The starting design was a 63-residue, three-helix minibinder that lay against a helical stretch and an adjoining loop of an acyltransferase from Bacteroidota. The target sequence may represent just one domain of that enzyme.

Target sequence: MRMLLIYIRNAKYRLNGFFVKLFLLSLGCKVGKNFKCLSIPRFRVLPKKNIQIGDNVTIGYDSIFEITEEGKLILDNQVVIGDRAYISTSSLIHMKFLSGIAENVSIRGTMHQLQKHNPVRLNKNKTKPIILEEDSSIGASSVILMGTHIPKGVFIGANSVVTDRIKLEPYTIYAGSPVKKIKERE

Starting binder sequence: MDKLIDLADKFIDLAEKNGFELTPEQKEKFRVAFIKFVETGDDEAEEYLDEFFDALFAKIKKR

Modelled complex:
Amino acid sequence: MRMLLIYIRNAKYRLNGFFVKLFLLSLGCKVGKNFKCLSIPRFRVLPKKNIQIGDNVTIGYDSIFEITEEGKLILDNQVVIGDRAYISTSSLIHMKFLSGIAENVSIRGTMHQLQKHNPVRLNKNKTKPIILEEDSSIGASSVILMGTHIPKGVFIGANSVVTDRIKLEPYTIYAGSPVKKIKERE
Amino acid sequence: MDKLIDLADKFIDLAEKNGFELTPEQKEKFRVAFIKFVETGDDEAEEYLDEFFDALFAKIKKR
């Protein structure tokens, strides 16, 4: 009984992934093999040849993608996106091999500029790329802001805010809002 | 299982509506590959499906 239920569940994830793959392929995007979606993600804007997904990628429940025409999303092989992720940019977001984000993570590559002469929503947007290097991990409920570079092997603790104001060291644990070094991975 | 066969047939119908002529043998091969991939993640079945839809989308873009 348990093995049959797991079998049916995995088939559902592959079927969801198949539908999403066909949708993305029809829009000129690229999607590799063994793509799985725990549920059908929501695309706030229609992709335009600007999403590239590698092999063995899994997307969790209830995730939202907003990759504008000027933006690009690249998910390398074996990337995992947790439940209720929000991924938005008008620039590049690149998650490299074996990188992953836990549930409720927000990755935001674009923001309004903050000059006080205008109300925030009337200021021009600014966008910067976000790169998660190999083996990088983002803990639950964290926010990754534009220009962030997460080096190889970095772990970001839960409920953290990561900005481009600090340069992170590889294989190091960071946490907090804003993040600070906790210790090196052993 | 019957739902996966129905779904496979819907994809076959869609392909034919878009000018992709399929022999009975090609339809059966698609059904087998589709079901096998969804149920097991079989690599060879997925390769067949990828080639099938690459050809279909190439034909649609030329229309």
């Amino acid at each position: 009984m348990r093995m049959l239920l797991i079998y049916i569940r995995n088939a559902k994830y592959r079927l969801n992934g198949f539908f999403v793959k066909l949708f993305l392929l029809s829009l000129g995007c690229k999607v590799g093999k063994n793509f799985k979606c725990l549920s059908i993600p929501r695309f706030r804007v229609l992709p335009k040849k600007n999403i590239q997904i590698g092999d063995n990628v899994t997307i969790g429940y209830d995730s939202i993608f907003e990759i504008t025409e000027e933006g690009k999303l690249i998910l390398d092989n074996q990337v995992v996106i947790g439940d209720r992720a929000y991924i938005s940019t008008s620039s590049l977001i690149h998650m490299k091999f074996l990188s992953g984000i836990a549930e409720n993570v927000s990755i935001r590559g674009t923001m309004h500029q903050l000059q006080k002469h205008n109300p925030v929503r009337l200021n021009k947007n600014k966008t910067k790329p976000i790169i998660l290097e190999e083996d990088s991990s983002i803990g639950a409920s964290s926010v990754i802001l534009m220009g962030t570079h997460i080096p190889k092997g970095v772990f970001i603790g839960a409920n953290s805010v990561v900005t481009d104001r600090i340069k992170l060291e590889p294989y190091t644990i960071y946490a907090g809002s804003p993040v600070k070094k906790i210790k090196e991975r052993e | 299982m019957d739902k996966l066969i129905d779904l496979a047939d819907k994809f076959i119908d869609l392909a034919e509506k878009n000018g992709f002529e399929l022999t009975p043998e090609q339809k059966e091969k698609f059904r087998v590959a589709f079901i096998k991939f969804v149920e097991t993640g079989d690599d060879e079945a997925e390769e067949y499906l990828d080639e099938f839809f690459d050809a279909l989308f190439a034909k649609i873009k030329k229309r």

The binder's Leu7, Phe11, Phe34, Leu49, Phe53 and Phe57 covered a hydrophobic strip formed by target Leu15, Phe18, Phe19, Leu22 and Leu25. At the end of the binder's second helix, residues 37 to 39 made backbone hydrogen bonds to target Arg14. On its third helix, Glu46, Glu47 and Asp50 formed salt bridges with a pair of target lysines, Lys21 and Lys33.

All structures and binding outcomes here were computed, and none was checked by experiment. Each mutant was compared with the parent sequence, meaning the best design up to that point.

Leu7Phe/Phe37Trp/Asp50Leu/Phe53Asn was predicted to diminish binding sharply, and the starting design was kept. The mutant could not be placed reliably on the target. Leucine could not supply the salt bridges of binder Asp50, and the larger rings at positions 7 and 37 may have crowded the target helix, but these effects could not be separated.

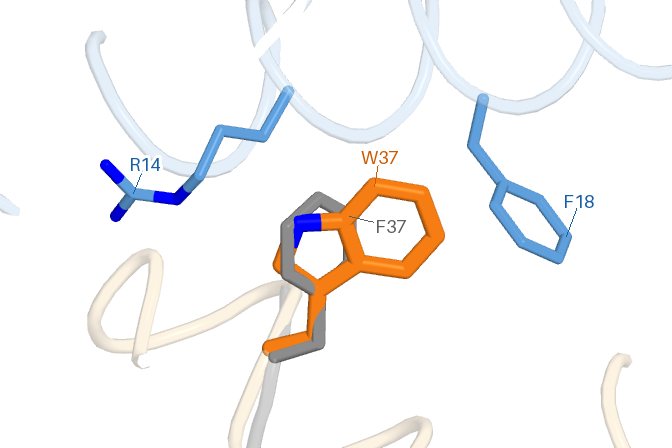
Phe37Trp is overlaid on the parent pose near target Arg14 and Phe18, with the old side chain gray, the new one orange and target residues blue. The close-ups each come from a single predicted structure, whose polar contacts are dashed; the text follows the consensus of the predictions, so the two can differ.

Lys3Phe/Phe37Tyr/Glu39Leu/Thr40Asn was expected to enhance affinity and became the parent sequence. Binder Asn40 formed a hydrogen bond to target Tyr7, which threonine had only grazed, and the new Phe3 brushed target Leu15. Binder Leu39 preserved the contacts of the glutamate, suggesting that they needed no negative charge. Binder Tyr37 still lay against target Arg14, though without the earlier hydrogen bond or the contact with target Phe18.

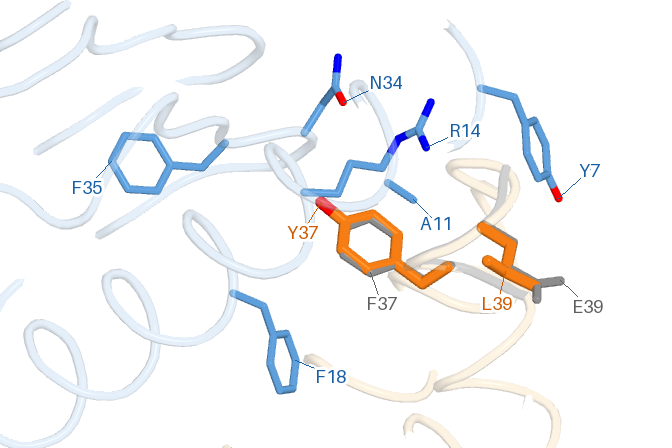
Glu39Leu and Phe37Tyr are shown with target Tyr7, Arg14 and Phe18.

The Phe11Tyr/Phe34Leu/Leu39Ile/Glu46Asp mutant was predicted to bind much more weakly and was discarded. Binder Tyr11 kept target Leu22 but lost Phe18 and Phe19, while binder positions 34 and 39 lost target Leu15 and Tyr7, respectively. Binder Asp46, one carbon shorter than glutamate, no longer paired with target Lys21. Unchanged binder residues Leu7, Leu49 and Asp50 also lost contacts, suggesting a general loosening.

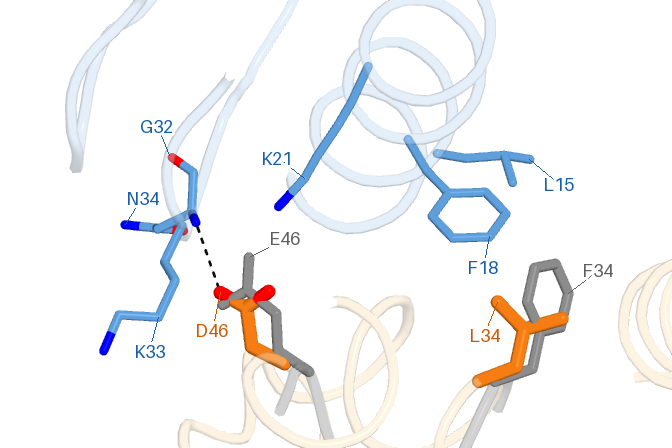
Glu46Asp and Phe34Leu appear with target Leu15, Phe18, Lys21 and Lys33.

Leu7Ile/Leu14Phe/Asn40Asp/Phe53Ala left predicted affinity about the same and was not adopted. Binder Ile7 held target Phe19 but not Leu15, binder Asp40 lacked the hydrogen bond to target Tyr7, and position 14 still made no lasting contact. Alanine at 53 gave up the ring's packing against target Phe18 and Leu22, so that ring appeared dispensable, unless another mutation compensated.

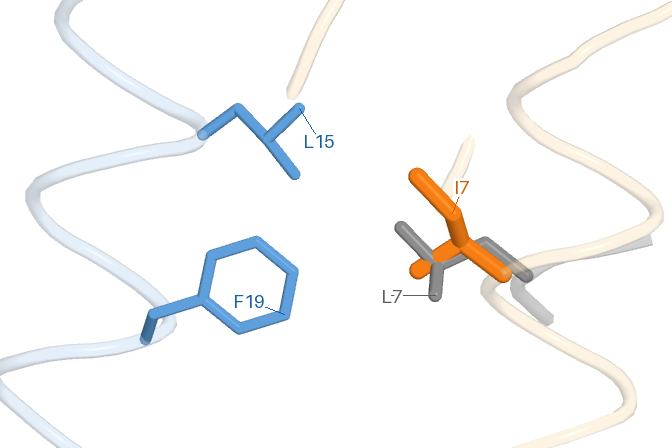
Leu7Ile is shown beside target Leu15 and Phe19.

Phe11Ile/Phe53Ser was predicted to boost binding, and both mutations were carried forward. Binder Ile11 retained target Phe19 while losing Phe18 and Leu22, and binder Ser53 only skimmed target Leu22 and Leu25. These reduced contacts did not explain the gain. One possibility was that two bulky rings had crowded the same part of the target helix.

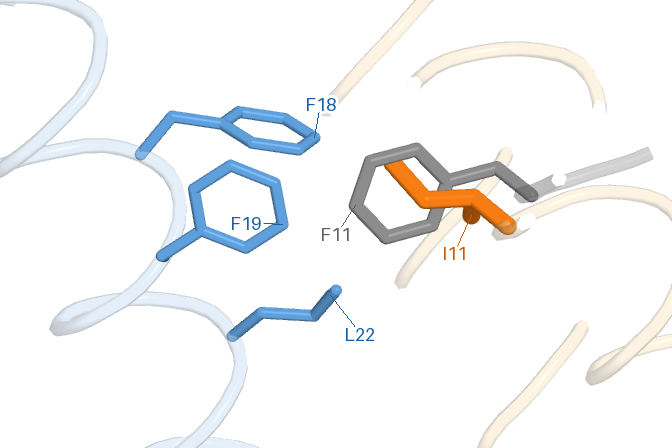
Phe11Ile is shown with target Phe18, Phe19 and Leu22.

With Leu7Ile/Leu39Met/Glu47Phe/Leu49Phe, the binder was predicted to bind far more weakly, so the parent sequence stood. No dependable pose emerged. Binder Leu49 had rested against target Phe18, where a larger ring may not have fitted, and Glu47Phe removed a negative charge near target Lys33.

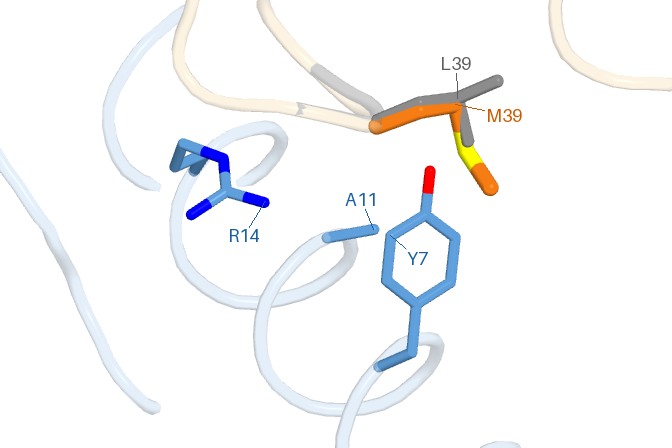
Leu39Met appears alongside target Tyr7, Ala11 and Arg14.

Phe3Glu/Leu7Met/Phe30Trp/Tyr37Asn was expected to reduce affinity greatly and was dropped. Binder Met7 kept the leucine's contacts, and packing was gained on target Leu15 and Phe18, the latter partly through binder Trp30. However, binder Asn37 lost the tyrosine's packing and backbone hydrogen bond to target Arg14, and binder Glu3 no longer brushed target Leu15. An aromatic ring can lie along an arginine side chain, and losing that support may have outweighed the added packing.

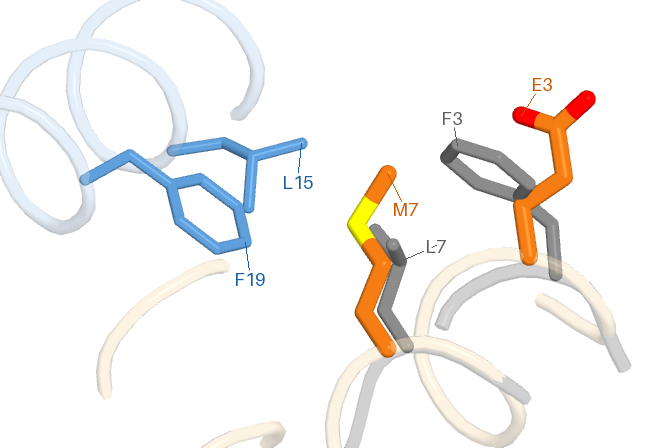
Leu7Met and Phe3Glu are drawn with target Leu15 and Phe19.

Leu7His/Ile11Lys/Val38Asn/Asp50Asn was predicted to diminish binding severely and was not kept. Its position on the target was uncertain. The first three mutations put polar or charged groups where the binder had covered target Ala11, Leu15 and Phe19, and burying such groups without partners is costly. The fourth neutralized an acid that had bridged target Lys21 and Lys33.

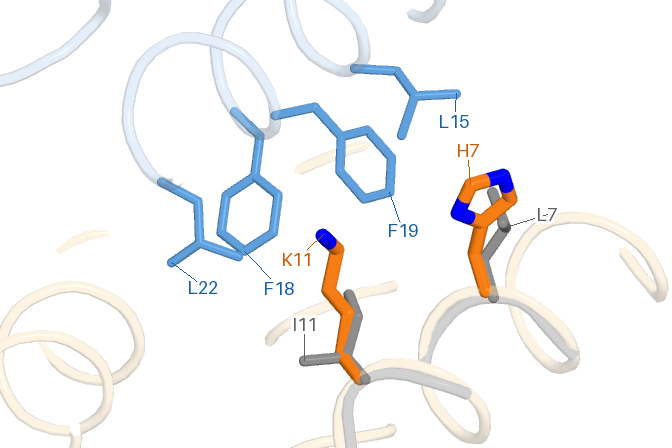
Leu7His and Ile11Lys are overlaid on the parent pose near target Leu15, Phe18, Phe19 and Leu22.

For Leu7Ile/Lys61Arg, expected affinity was essentially unchanged, and the parent sequence was retained. Binder Arg61 formed a hydrogen bond to the backbone of target Leu25, whereas lysine had made no consistent contact. Binder Ile7 again kept target Phe19 and lost Leu15, so a gain and a loss may have cancelled.

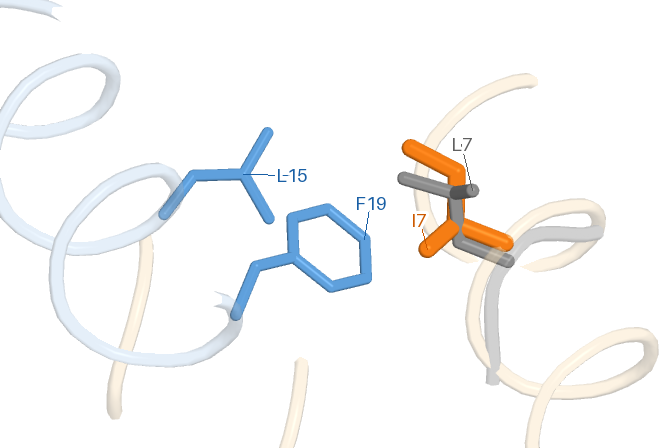
Leu7Ile appears with target Leu15 and Phe19.

The Glu46Lys/Glu47Pro mutant was predicted to bind far more weakly and was set aside. It had no well-defined pose. Binder Glu46 had lain against target Lys33 and hydrogen-bonded to the backbone of target Asn34. A lysine there would probably be repelled by this positive patch, while proline, which lacks a backbone amide hydrogen, may have disturbed the binder's third helix.

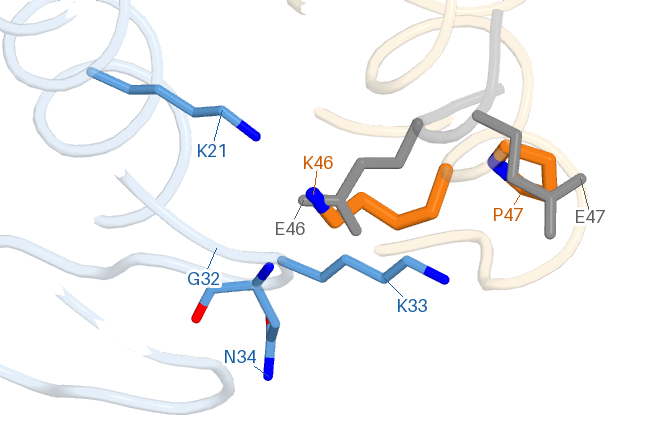
Glu46Lys and Glu47Pro are shown with target Lys21, Lys33 and Asn34.

Leu39Gln/Asn40Asp/Gly41Gln/Leu49Gly was expected to reduce affinity substantially and was rejected. Without a trustworthy pose, the cause could only be inferred. Glycine at 49 removed the side chain that had met target Phe18 and is itself a poor helix former. Replacing binder Gly41 may also have strained the loop beside target Arg14.

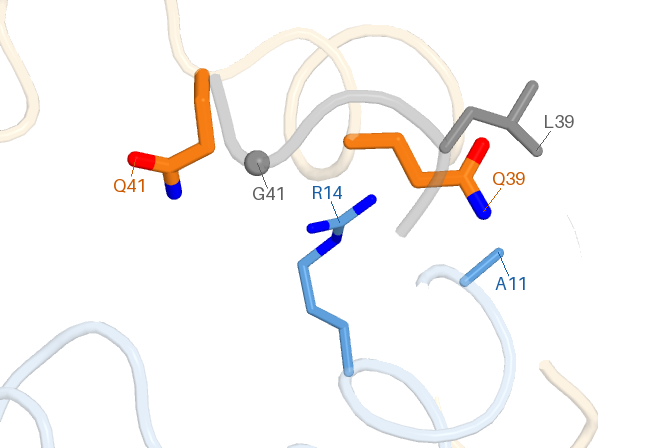
Leu39Gln and Gly41Gln are overlaid on the parent pose beside target Ala11 and Arg14.

Glu46Tyr/Phe57Gln was predicted to diminish binding markedly and went no further. The mutant found no convincing placement. It had lost both an acid beside target Lys33 and the ring that covered target Leu22, Leu25 and Ser26, and either loss could have been responsible.

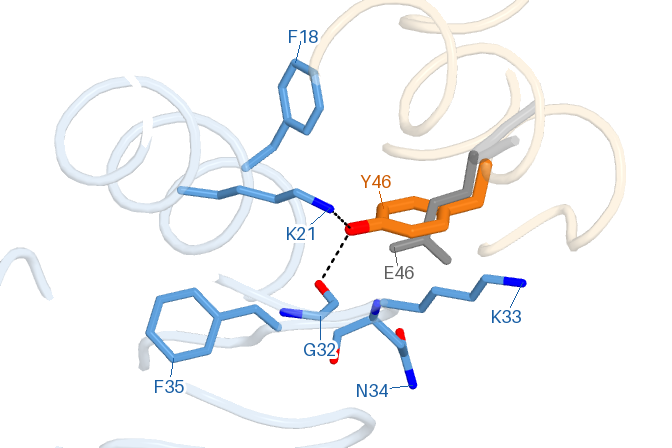
Glu46Tyr is drawn with target Phe18, Lys21, Lys33 and Asn34.

Carrying Leu39Tyr/Asn40Glu/Glu47Leu/Asp50Ser, the binder was predicted to bind much more weakly, and the parent sequence stayed. The new contacts could not be assigned with confidence. Removing two acids, particularly binder Asp50, probably left target Lys21 and Lys33 poorly matched, although the larger side chains near target Tyr7 and Arg14 may have contributed.

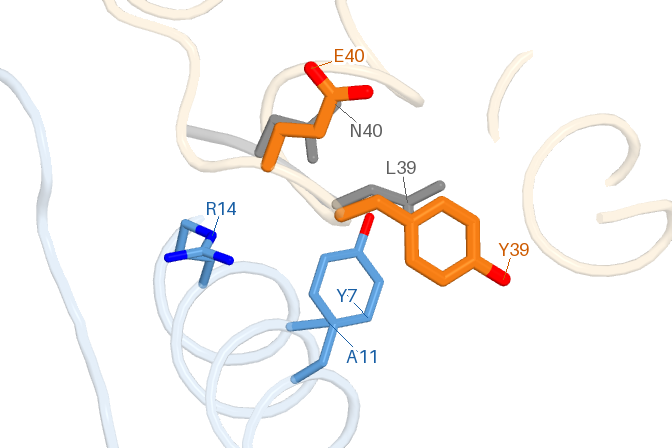
Leu39Tyr and Asn40Glu appear with target Tyr7, Ala11 and Arg14.

Tyr37Asp/Gly41Gln was expected to reduce affinity steeply and was not taken up. An aspartate near target Arg14 might have offered a salt bridge, yet no reliable complex was modelled. The result fitted a preference for a ring at binder position 37, but the loss of the flexible loop glycine was also a plausible cause.

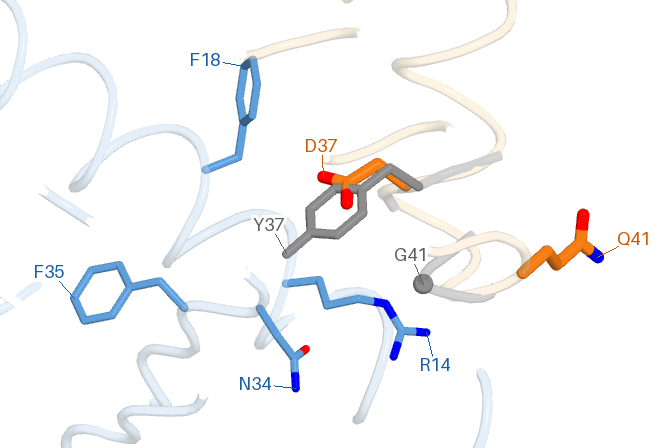
Tyr37Asp and Gly41Gln are overlaid on the parent pose near target Arg14, Phe18, Asn34 and Phe35.

Leu7Ile/Phe30Tyr/Phe34Leu/Lys61Arg was predicted to boost binding and became the parent sequence. Binder Arg61 again reached the backbone of target Leu25. Binder Leu34 kept target Phe18 but released Leu15, and binder Tyr30 remained at the fringe. The binder's first helix now covered target Leu15 with Phe3, Leu4 and Ile7, while its Ile11 shifted from target Phe19 to Phe18. Since Leu7Ile/Lys61Arg alone had been neutral, the gain seemed to require one or both mutations at 30 and 34, perhaps because the smaller leucine let that helix settle closer.

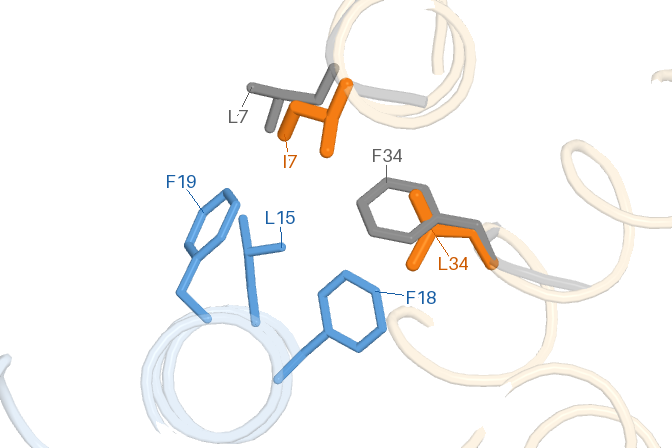
Leu7Ile and Phe34Leu are shown with target Leu15, Phe18 and Phe19.

The Leu4Val/Ile7Leu/Glu47Tyr/Ser53Ile mutant was predicted to bind far more weakly and was discarded. Binder Leu7 kept the isoleucine's contacts, but the shorter Val4 and its neighbor Phe3 both lost target Leu15. The salt bridges from binder positions 46 and 47 disappeared, as did the hydrogen bond from binder Arg61. Binder Ile53 restored packing against target Phe18 and Leu22, evidently without making up the difference.

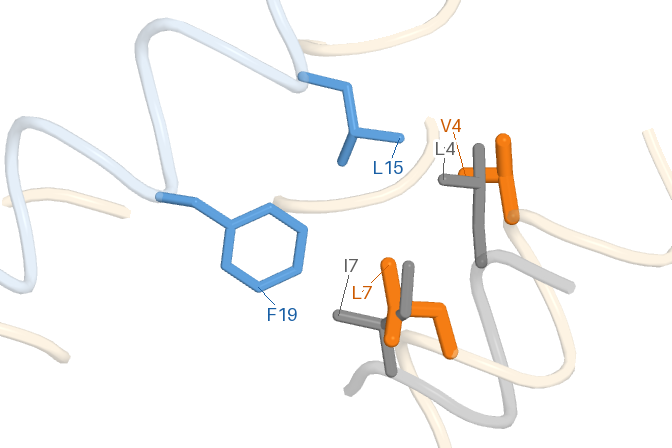
Ile7Leu and Leu4Val are drawn beside target Leu15 and Phe19.

Leu39Ser/Glu47Asp/Asp50Ala/Phe57Tyr was expected to reduce affinity greatly and was not kept. Binder Asp47 still paired with target Lys33, but binder Ala50 reached neither lysine and binder Glu46 lost target Lys21. Binder Ser39 lost the backbone hydrogen bond to target Tyr7, while binder Tyr57 traded packing against target Leu22 for a hydrogen bond to its backbone. The depleted salt bridges were a likely contributor.

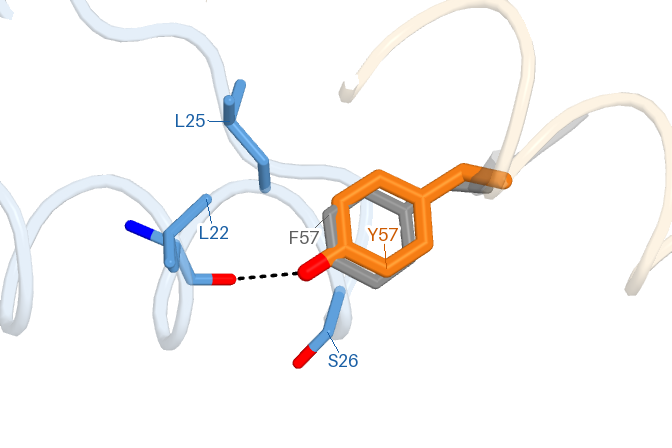
Phe57Tyr is shown with target Leu22, Leu25 and Ser26.

The best design overall combined Lys3Phe/Leu7Ile/Phe11Ile/Phe30Tyr/Phe34Leu/Phe37Tyr/Glu39Leu/Thr40Asn/Phe53Ser/Lys61Arg. It was predicted to bind far more tightly than the starting design, with a confidently modelled interface.

Final binder sequence: MDFLIDIADKIIDLAEKNGFELTPEQKEKYRVALIKYVLNGDDEAEEYLDEFSDALFAKIRKR

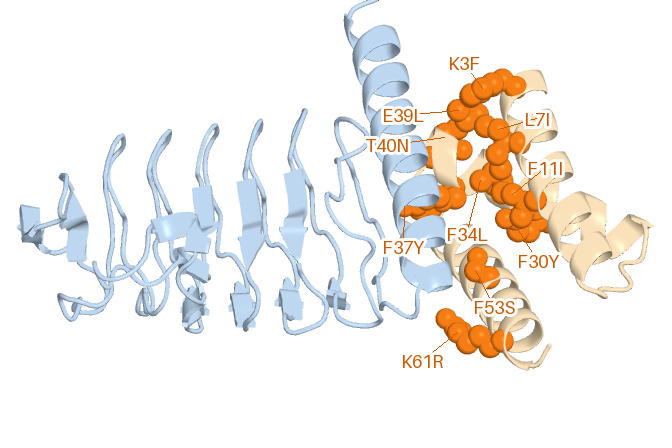
The whole final complex is shown with the target pale blue, the binder pale orange and side chains that differ from the start as orange spheres.

The predictions favored a binder that covered the target's hydrophobic strip with mostly aliphatic side chains, namely Leu4, Ile7, Ile11, Leu34 and Val38, flanked by Phe3 and Phe57. Extra bulk was not reliably helpful, and a small residue sufficed at binder position 53. Around target Tyr7 and Arg14, they favored an aromatic residue at binder position 37, backbone hydrogen bonds from positions 37 to 39, and asparagine at 40. Opposite target Lys21 and Lys33, they favored the binder's acidic Glu46, Glu47 and Asp50. Binder Arg61 added a hydrogen bond to target Leu25, though its own benefit was unproven.

The clearest thing to avoid was disturbing the acidic cluster, since every mutant that altered it was predicted to bind far more weakly. The predictions also disfavored mutants with polar replacements at binder positions 7, 11, 38 or 57, a small polar residue at 37, or a replacement for binder Gly41 or Leu49. Because all of these mutations came in combination, the evidence for each patch was firmer than that for any single residue.